Student: The target is PtsN, a PTS IIA-like nitrogen-regulatory protein from Gammaproteobacteria: MQLIDILTPQRTRCGVTGVSKKRVLHLVSEVLAETRPEIDALNVFDHLTKREKLSSTGLGNGVAIPHGRCDCIEDILAVLIKTDDPIDFDSPDRKPVDLIFALLVPTQACDEHLQALSALAQLLDSEQTRQKLRAASDSKELYRLVCELDQPRASA

The starting minibinder is: SRSSEREFLEELLKEVQEVENDIIDLLFIGAMQLVMAIQEKNPDLSEEERRRPIRAIMSIFEKQVRKVQAFFREIKQEIEEEIREVQ

Computed backbone of the complex, before any changes:
Amino acid sequence: MQLIDILTPQRTRCGVTGVSKKRVLHLVSEVLAETRPEIDALNVFDHLTKREKLSSTGLGNGVAIPHGRCDCIEDILAVLIKTDDPIDFDSPDRKPVDLIFALLVPTQACDEHLQALSALAQLLDSEQTRQKLRAASDSKELYRLVCELDQPRASA
Amino acid sequence: SRSSEREFLEELLKEVQEVENDIIDLLFIGAMQLVMAIQEKNPDLSEEERRRPIRAIMSIFEKQVRKVQAFFREIKQEIEEEIREVQ
């Protein structure tokens, strides 16, 4: 799986300011509903929040991968948010987050869900990649960088 | 009644599936948190040098996912059989 299969320029947002963890999850939900009219933003927000209450989706190194399952979609959808100021996300390394890769998956998806998360792991496994994404000047540049940096590796 | 019993069993099946999904998601997040910690704590290692321990973590994670799936498959099959017997 490549991230261009699930992420679009319209679901990539740079320069986000003045948000909290809860507001970022709401922003993700609004971005999804904005680009896919069959999606109910409040329903998505409830699913993302329910998953996040189970345990933080912060990975460390300023990265989070909030996600949720929803009956409203047939395919996996991604949203990328880059915040100007890092936000508290309850990450295991106790560091705030500025790179948020959100996933919304069909309720019954398992292998596709794991493939999407593996693709994110491959993208984010180097400090150089994270620094390049953080240096993006606007949303179009951020999306272009993700597409450029999203390359298959010899092994996961 | 049979209608009430069927509704109970169908809701139970749904709840079992949700628990399975939650467990698999927790395993994945934990594996990814560990992968990220290895990268953060070893900045002088090349990507190639980090690849072996990361591959080992992901291999163990995949094995555990299959075990969880097999366990819940047995539970779901029992519930599905009960639903068919009520019909």
């Amino acid at each position: 799986m490549q991230l261009i299969d699930i992420l679009t320029p319209q679901r990539t947002r740079c320069g986000v300011t003045g948000v909290s963890k809860k507001r970022v999850l709401h922003l993700v939900s609004e971005v999804l509903a904005e680009t896919r009219p069959e999606i109910d933003a409040l329903n998505v927000f409830d699913h993302l929040t329910k998953r996040e209450k189970l345990s933080s989706t912060g990975l460390g190194n300023g990265v989070a991968i909030p996600h949720g399952r929803c009956d409203c979609i047939e395919d996996i959808l991604a949203v990328l948010i880059k915040t100007d100021d890092p936000i508290d996300f309850d990450s295991p390394d106790r560091k705030p987050v500025d790179l948020i890769f959100a996933l919304l998956v069909p309720t019954q998806a398992c292998d596709e869900h794991l493939q999407a998360l593996s693709a994110l792991a491959q993208l984010l496994d180097s400090e150089q990649t994270r620094q390049k994404l953080r240096a993006a000047s606007d949303s179009k540049e951020l999306y272009r960088l993700v597409c450029e940096l999203d390359q298959p590796r010899a092994s996961a | 009644s049979r209608s009430s019993e069927r509704e109970f069993l169908e809701e139970l099946l749904k709840e079992v599936q949700e628990v399975e999904n939650d467990i698999i998601d927790l395993l994945f997040i934990g594996a990814m948190q560990l992968v990220m910690a290895i990268q953060e704590k070893n900045p002088d290692l090349s990507e190639e040098e980090r690849r072996r321990p990361i591959r080992a973590i992901m291999s163990i994670f995949e094995k555990q996912v299959r075990k969880v799936q097999a366990f819940f498959r047995e539970i779901k099959q029992e519930i599905e059989e009960e639903i068919r017997e009520v019909q």

Where does it sit?

Tutor: Binder helix 1 lies across a hydrophobic patch that includes target Leu59, Ile65, Leu117 and Ala121, with target Arg51 and Arg69 nearby. Helix 2 reaches target Asp111 and Leu114. All structures and outcomes here are computed predictions about the interface, not measurements.

Student: With that design as the reference, what does R51S do?

Tutor: It ranks about the same. Binder Arg51, on helix 2, sits near the like charge of target Arg153, while serine has no stable partner. Removing that possible repulsion brings no evident gain.

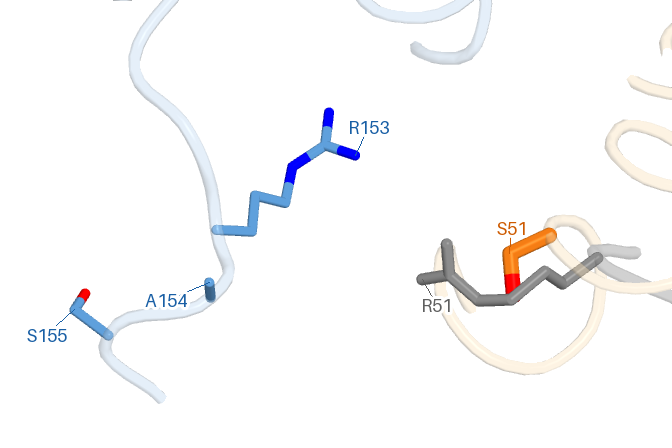
R51S near target Arg153, with the old side chain gray, the new one orange and target residues blue. Throughout, dashed lines are the polar contacts of just the one model drawn; the description keeps to bonds found in a majority of the models.

Student: And D25V/L26F/Q39N/R55K?

Tutor: This mutant underperforms in silico. On helix 1, Asp25 forms salt bridges with target Arg51 and Arg69, whereas valine rests against target His67 and His113. Phe26 touches more of the target than leucine does, and the pose shifts. Lost charge pairing may matter, but no mutation is isolated.

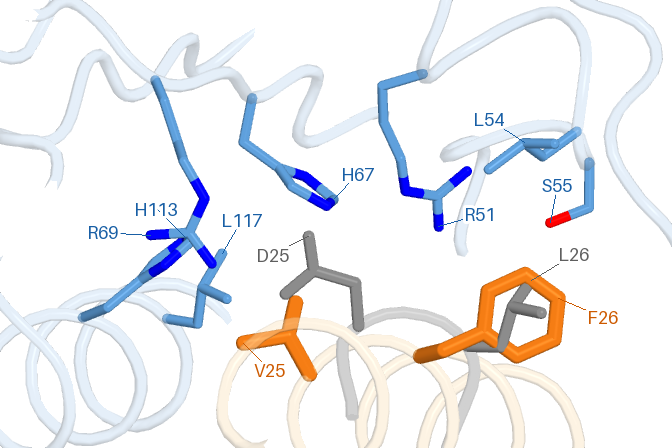
D25V and L26F with target Arg51, Leu54, His67 and Arg69.

Student: What about D22M/F28R/Q39H/R66E?

Tutor: Predicted affinity decreases. Phe28, on helix 1, nestles against target Ile65 and Leu117. Arginine loses Ile65 and brings positive charge near target Arg69, plausibly a poor match. Glu66 also cannot keep the original arginine's salt bridge to target Asp111.

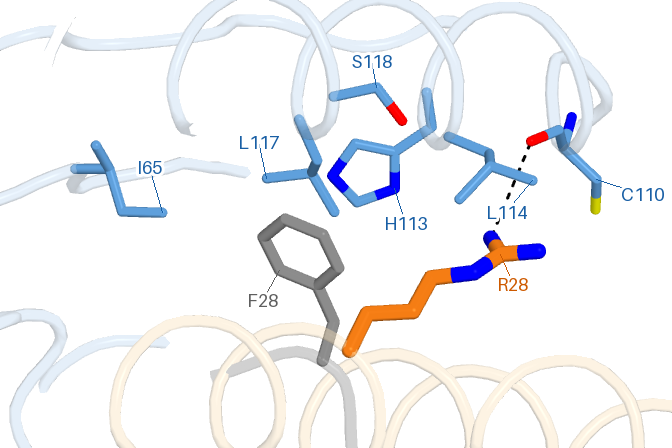
F28R with target Ile65, Cys110, Leu114 and Leu117.

Student: How does F28V/Q33H fare?

Tutor: It ranks worse. The smaller Val28 keeps target Leu117 but loses Ile65, and binder Met36 loses some of its contacts. His33 reproduces glutamine's hydrogen bond to the target Gly58 backbone, so suspicion falls more on the valine.

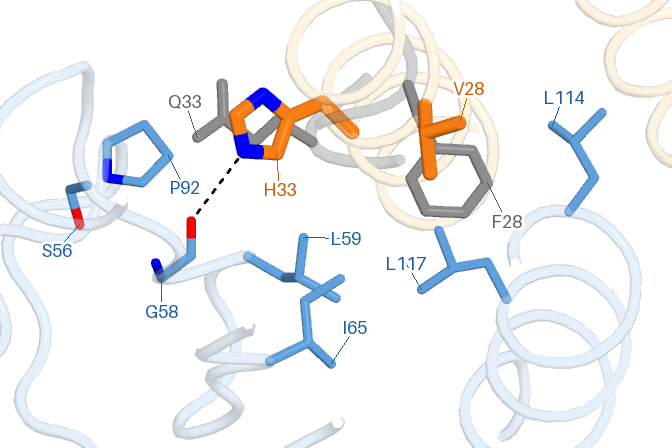
Q33H and F28V with target Gly58, Ile65, Pro92 and Leu117.

Student: And E40A/S59A?

Tutor: The ranking hardly moves. Glu40, late in helix 1, pairs with target Lys95 but also lies near target Asp93, so alanine may remove attraction and repulsion together. Binder position 59 has no lasting contact either way.

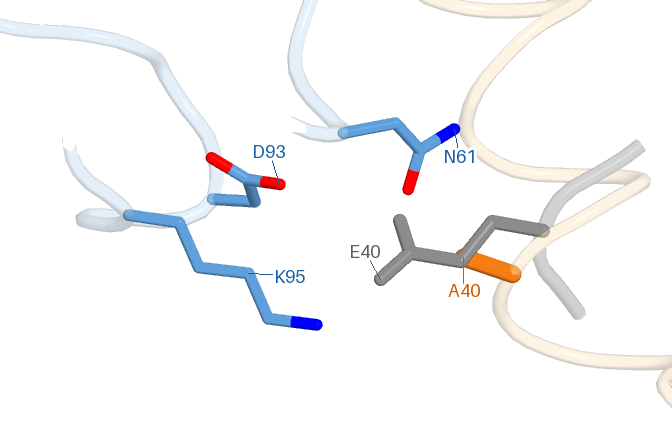
E40A with target Asn61, Asp93 and Lys95.

Student: What happens with D25Y/M36L?

Tutor: The modelled interface deteriorates. Tyr25 trades the salt bridges for packing on target His67 and Leu117. Met36, on helix 1, reaches target Leu59, Asn61, Val63 and Arg130, while the shorter, branched leucine retains only Leu59. Either loss could be responsible.

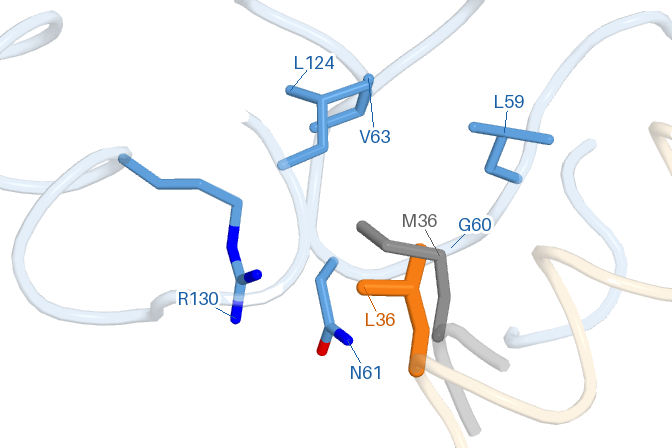
M36L with target Leu59, Asn61, Val63 and Arg130.

Student: And L26H/E40L/E47M/R51Q?

Tutor: That combination is expected to hurt. Leu26 lies against target Leu54, but the more polar histidine only grazes target Ser55. Since other replacements at binder positions 40 and 51 are neutral, this lost hydrophobic contact is a reasonable suspect.

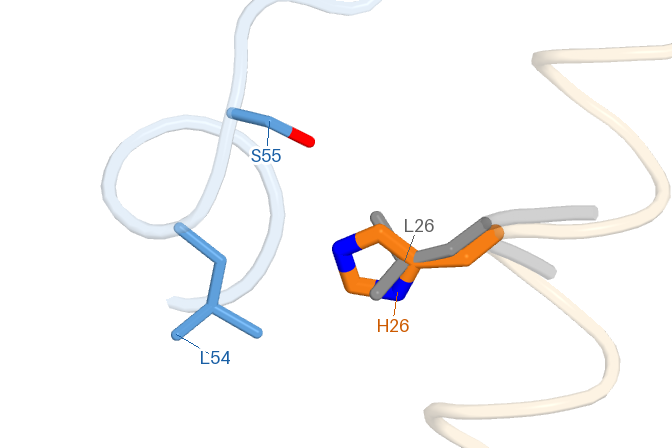
L26H with target Leu54 and Ser55.

Student: What does M58L/F61L do?

Tutor: It outperforms the reference in silico and replaces it. On helix 2, Leu58 settles against target Ser118, where methionine has no consistent contact, and Leu61 keeps phenylalanine's contact with target Leu114. The helix may seat better, though the credit cannot be divided.

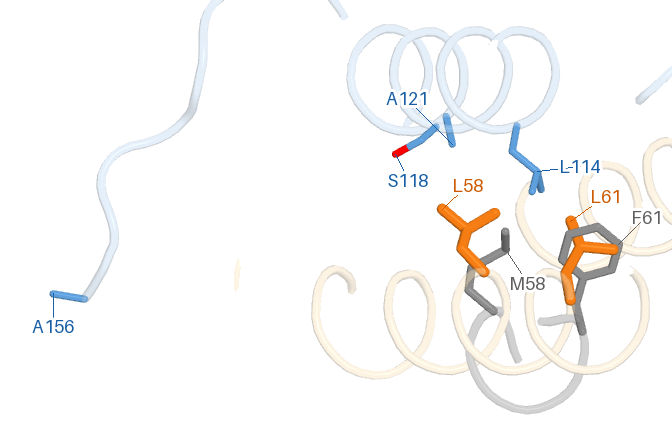
M58L and F61L with target Leu114, Ser118 and Ala121.

Student: What about I29T on that background?

Tutor: Predicted affinity increases, and this mutant becomes the reference. Ile29, midway along helix 1, touches target Thr57, Ile65 and His67. Threonine instead hydrogen-bonds to target Arg51, suggesting that a small polar group suits this spot better than extra hydrophobic bulk.

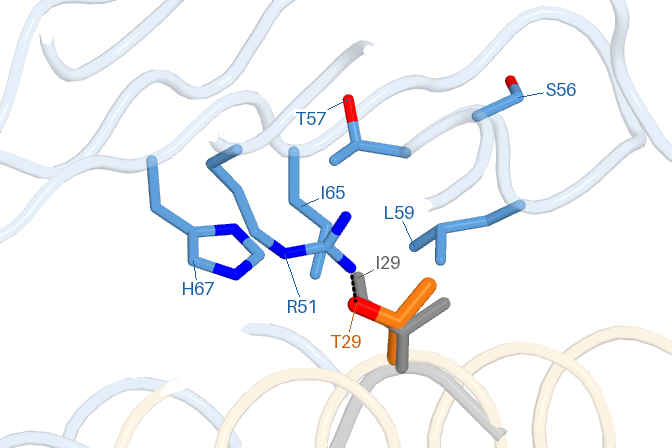
I29T with target Arg51, Thr57, Ile65 and His67.

Student: And M32I/E40D?

Tutor: It ranks far worse. Flexible Met32, on helix 1, reaches among target Leu59, Ile65, Leu117, Leu120 and Ala121. Branched isoleucine misses Ile65 and Leu120, and neighboring binder Met36 loses contacts too. Asp40 drops the bridge to target Lys95, but alanine is tolerated there, so position 32 is the likelier cause.

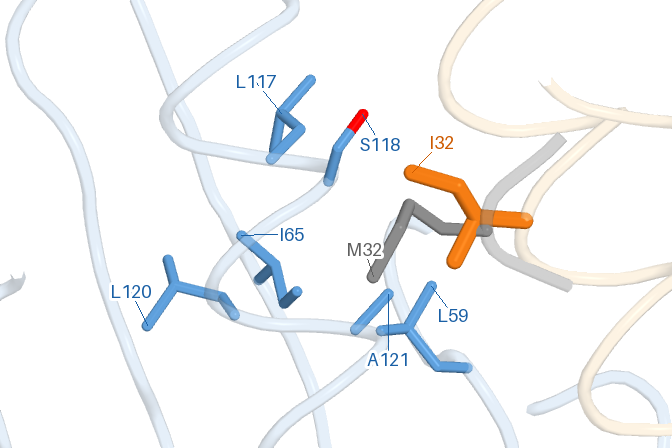
M32I with target Leu59, Ile65, Leu117, Leu120 and Ala121.

Student: How about L26D/E47Y?

Tutor: This one underperforms in silico. Asp26 gains a salt bridge to target Arg51 and a hydrogen bond to Ser55, but gives up Leu54. On helix 2, Tyr47 exchanges a salt bridge with target Arg153 for packing there and on Gln122 and Asp125. The new contacts apparently fail to compensate.

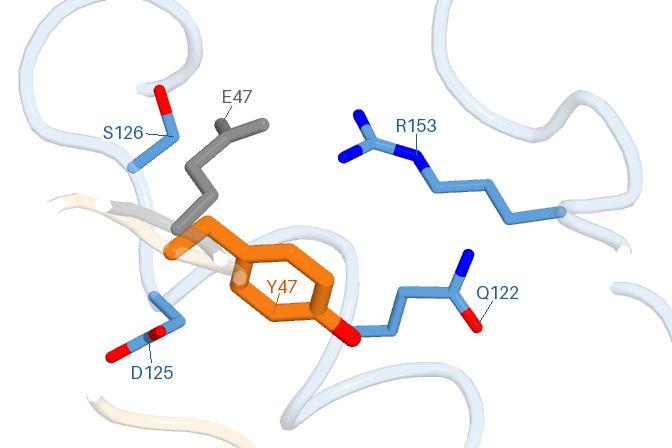
E47Y with target Gln122, Asp125 and Arg153.

Student: And R55N?

Tutor: Predicted affinity is essentially unchanged. Arg55, on helix 2, only brushes target Ala156, so little is lost when asparagine finds no partner.

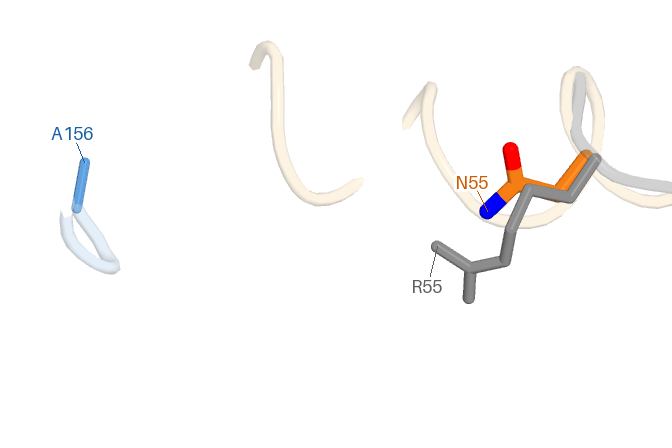
R55N near target Ala156.

Student: What comes of E18L/Q33M/L61I/R66Q?

Tutor: The modelled interface deteriorates. Leu18 and Gln66 lose the salt bridges to target Lys50 and Asp111, respectively. Met33 still touches target Leu59 and Pro92 but lacks the hydrogen bond to Gly58, and Ile61 loses target Leu114. The losses are too widespread to blame one mutation.

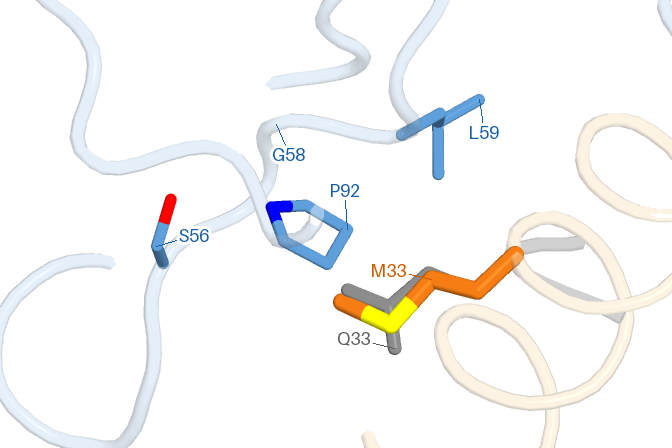
Q33M with target Gly58, Leu59 and Pro92.

Student: And R52A?

Tutor: It ranks level with the reference. Neither arginine nor alanine at this helix 2 position engages the target steadily.

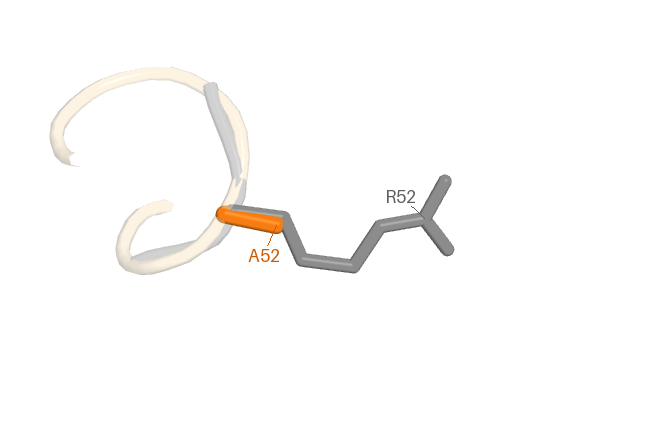
R52A, with no target residue close enough to be drawn.

Student: What about F28Q/L34K/I54V/R55N?

Tutor: It ranks better, and all four mutations enter the reference. Gln28 keeps phenylalanine's packing on target His113 and Leu117, loses Leu114, and adds a hydrogen bond to His113. Val54 now rests on target Asp125, while Lys34 stays clear and Asn55 skims target Gln122. Glutamine may offer reach and polarity without arginine's charge, but it is not tested alone.

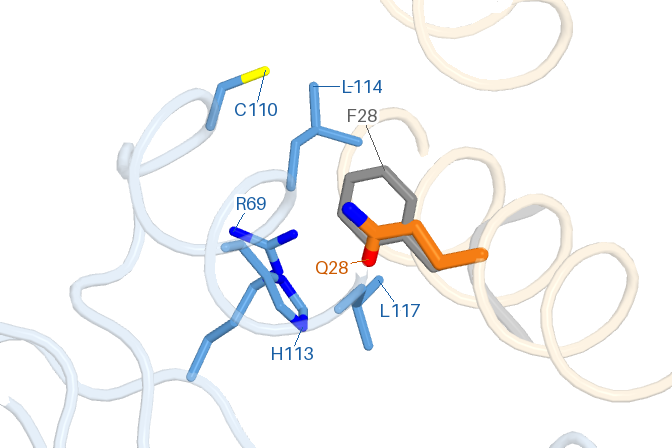
F28Q with target His113, Leu114 and Leu117.

Student: And Q17H/D25K/Q33E/Q39R?

Tutor: Predicted affinity decreases sharply. No reliable pose emerges, so the new contacts are unknown. Lysine replaces the aspartate that pairs with target Arg69, making repulsion plausible, but the other helix 1 mutations could contribute.

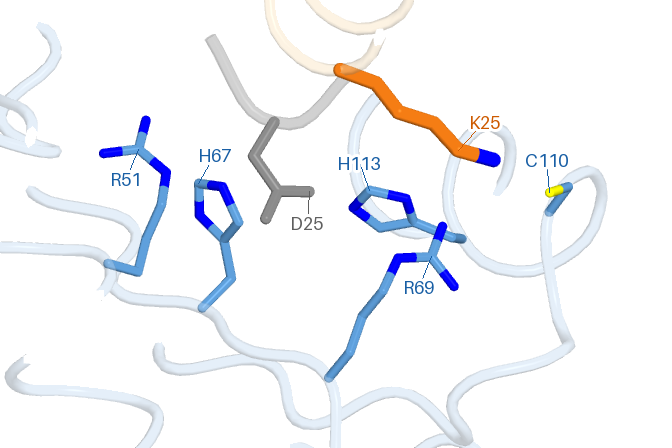
D25K with target Arg51, His67 and Arg69.

Student: How does R50Y do?

Tutor: It is expected to hurt. Arg50, on helix 2, forms a salt bridge with target Asp125. Tyrosine manages a hydrogen bond and packing there, but binder Val54 and Leu58 lose contacts. That aspartate seems to prefer a charged partner.

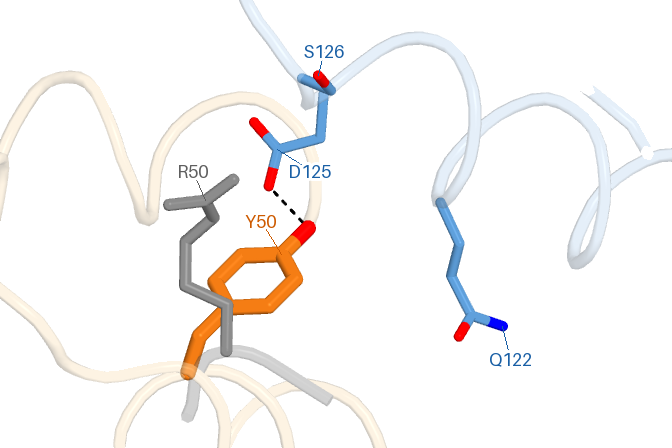
R50Y with target Gln122, Asp125 and Ser126.

Student: And Q17L/M32Y?

Tutor: It ranks worse. Tyr32 hydrogen-bonds to the target Ser118 backbone but, like isoleucine, misses Ile65 and Leu120. Position 17 scarcely meets the target with either side chain, so the rigid ring is the more probable cause.

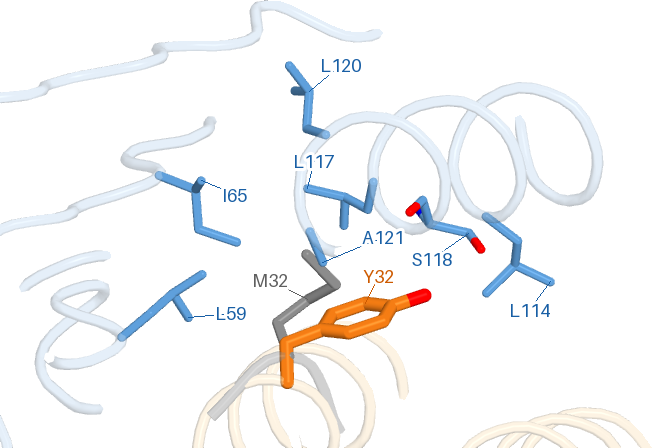
M32Y with target Ile65, Leu117, Ser118 and Leu120.

Student: Which design comes out best overall?

Tutor: The one carrying F28Q/I29T/L34K/I54V/R55N/M58L/F61L, which ranks far better than the start and has a confidently predicted interface. Its sequence is: SRSSEREFLEELLKEVQEVENDIIDLLQTGAMQKVMAIQEKNPDLSEEERRRPVNAILSILEKQVRKVQAFFREIKQEIEEEIREVQ

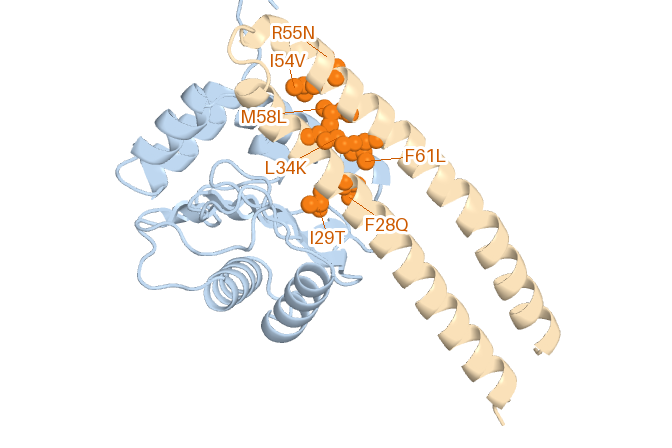
The final complex, with the target pale blue, the binder pale orange and side chains that differ from the start as orange spheres.

Student: So what does this target want from a binder?

Tutor: The predictions favor long, flexible hydrophobic side chains at binder positions 32 and 36, both methionines, around target Leu59. Leucines at 26, 58 and 61 cover target Leu54, Ser118 and Leu114, respectively. Around these, the models favor well-placed polar groups: Thr29 toward target Arg51, Gln28 toward His113, Gln33 toward the Gly58 backbone, Asp25 toward Arg69 and Arg50 toward Asp125.

They disfavor branched or aromatic replacements for Met32, losing the acid at 25 or the leucine at 26, and positive charge near target Arg69, although this evidence comes from combined mutations. Binder positions 40, 51, 52, 55 and 59 appear to have room for change. The clearest single-mutation lessons are a small hydrogen-bonding side chain at 29 and keeping the positive charge at 50.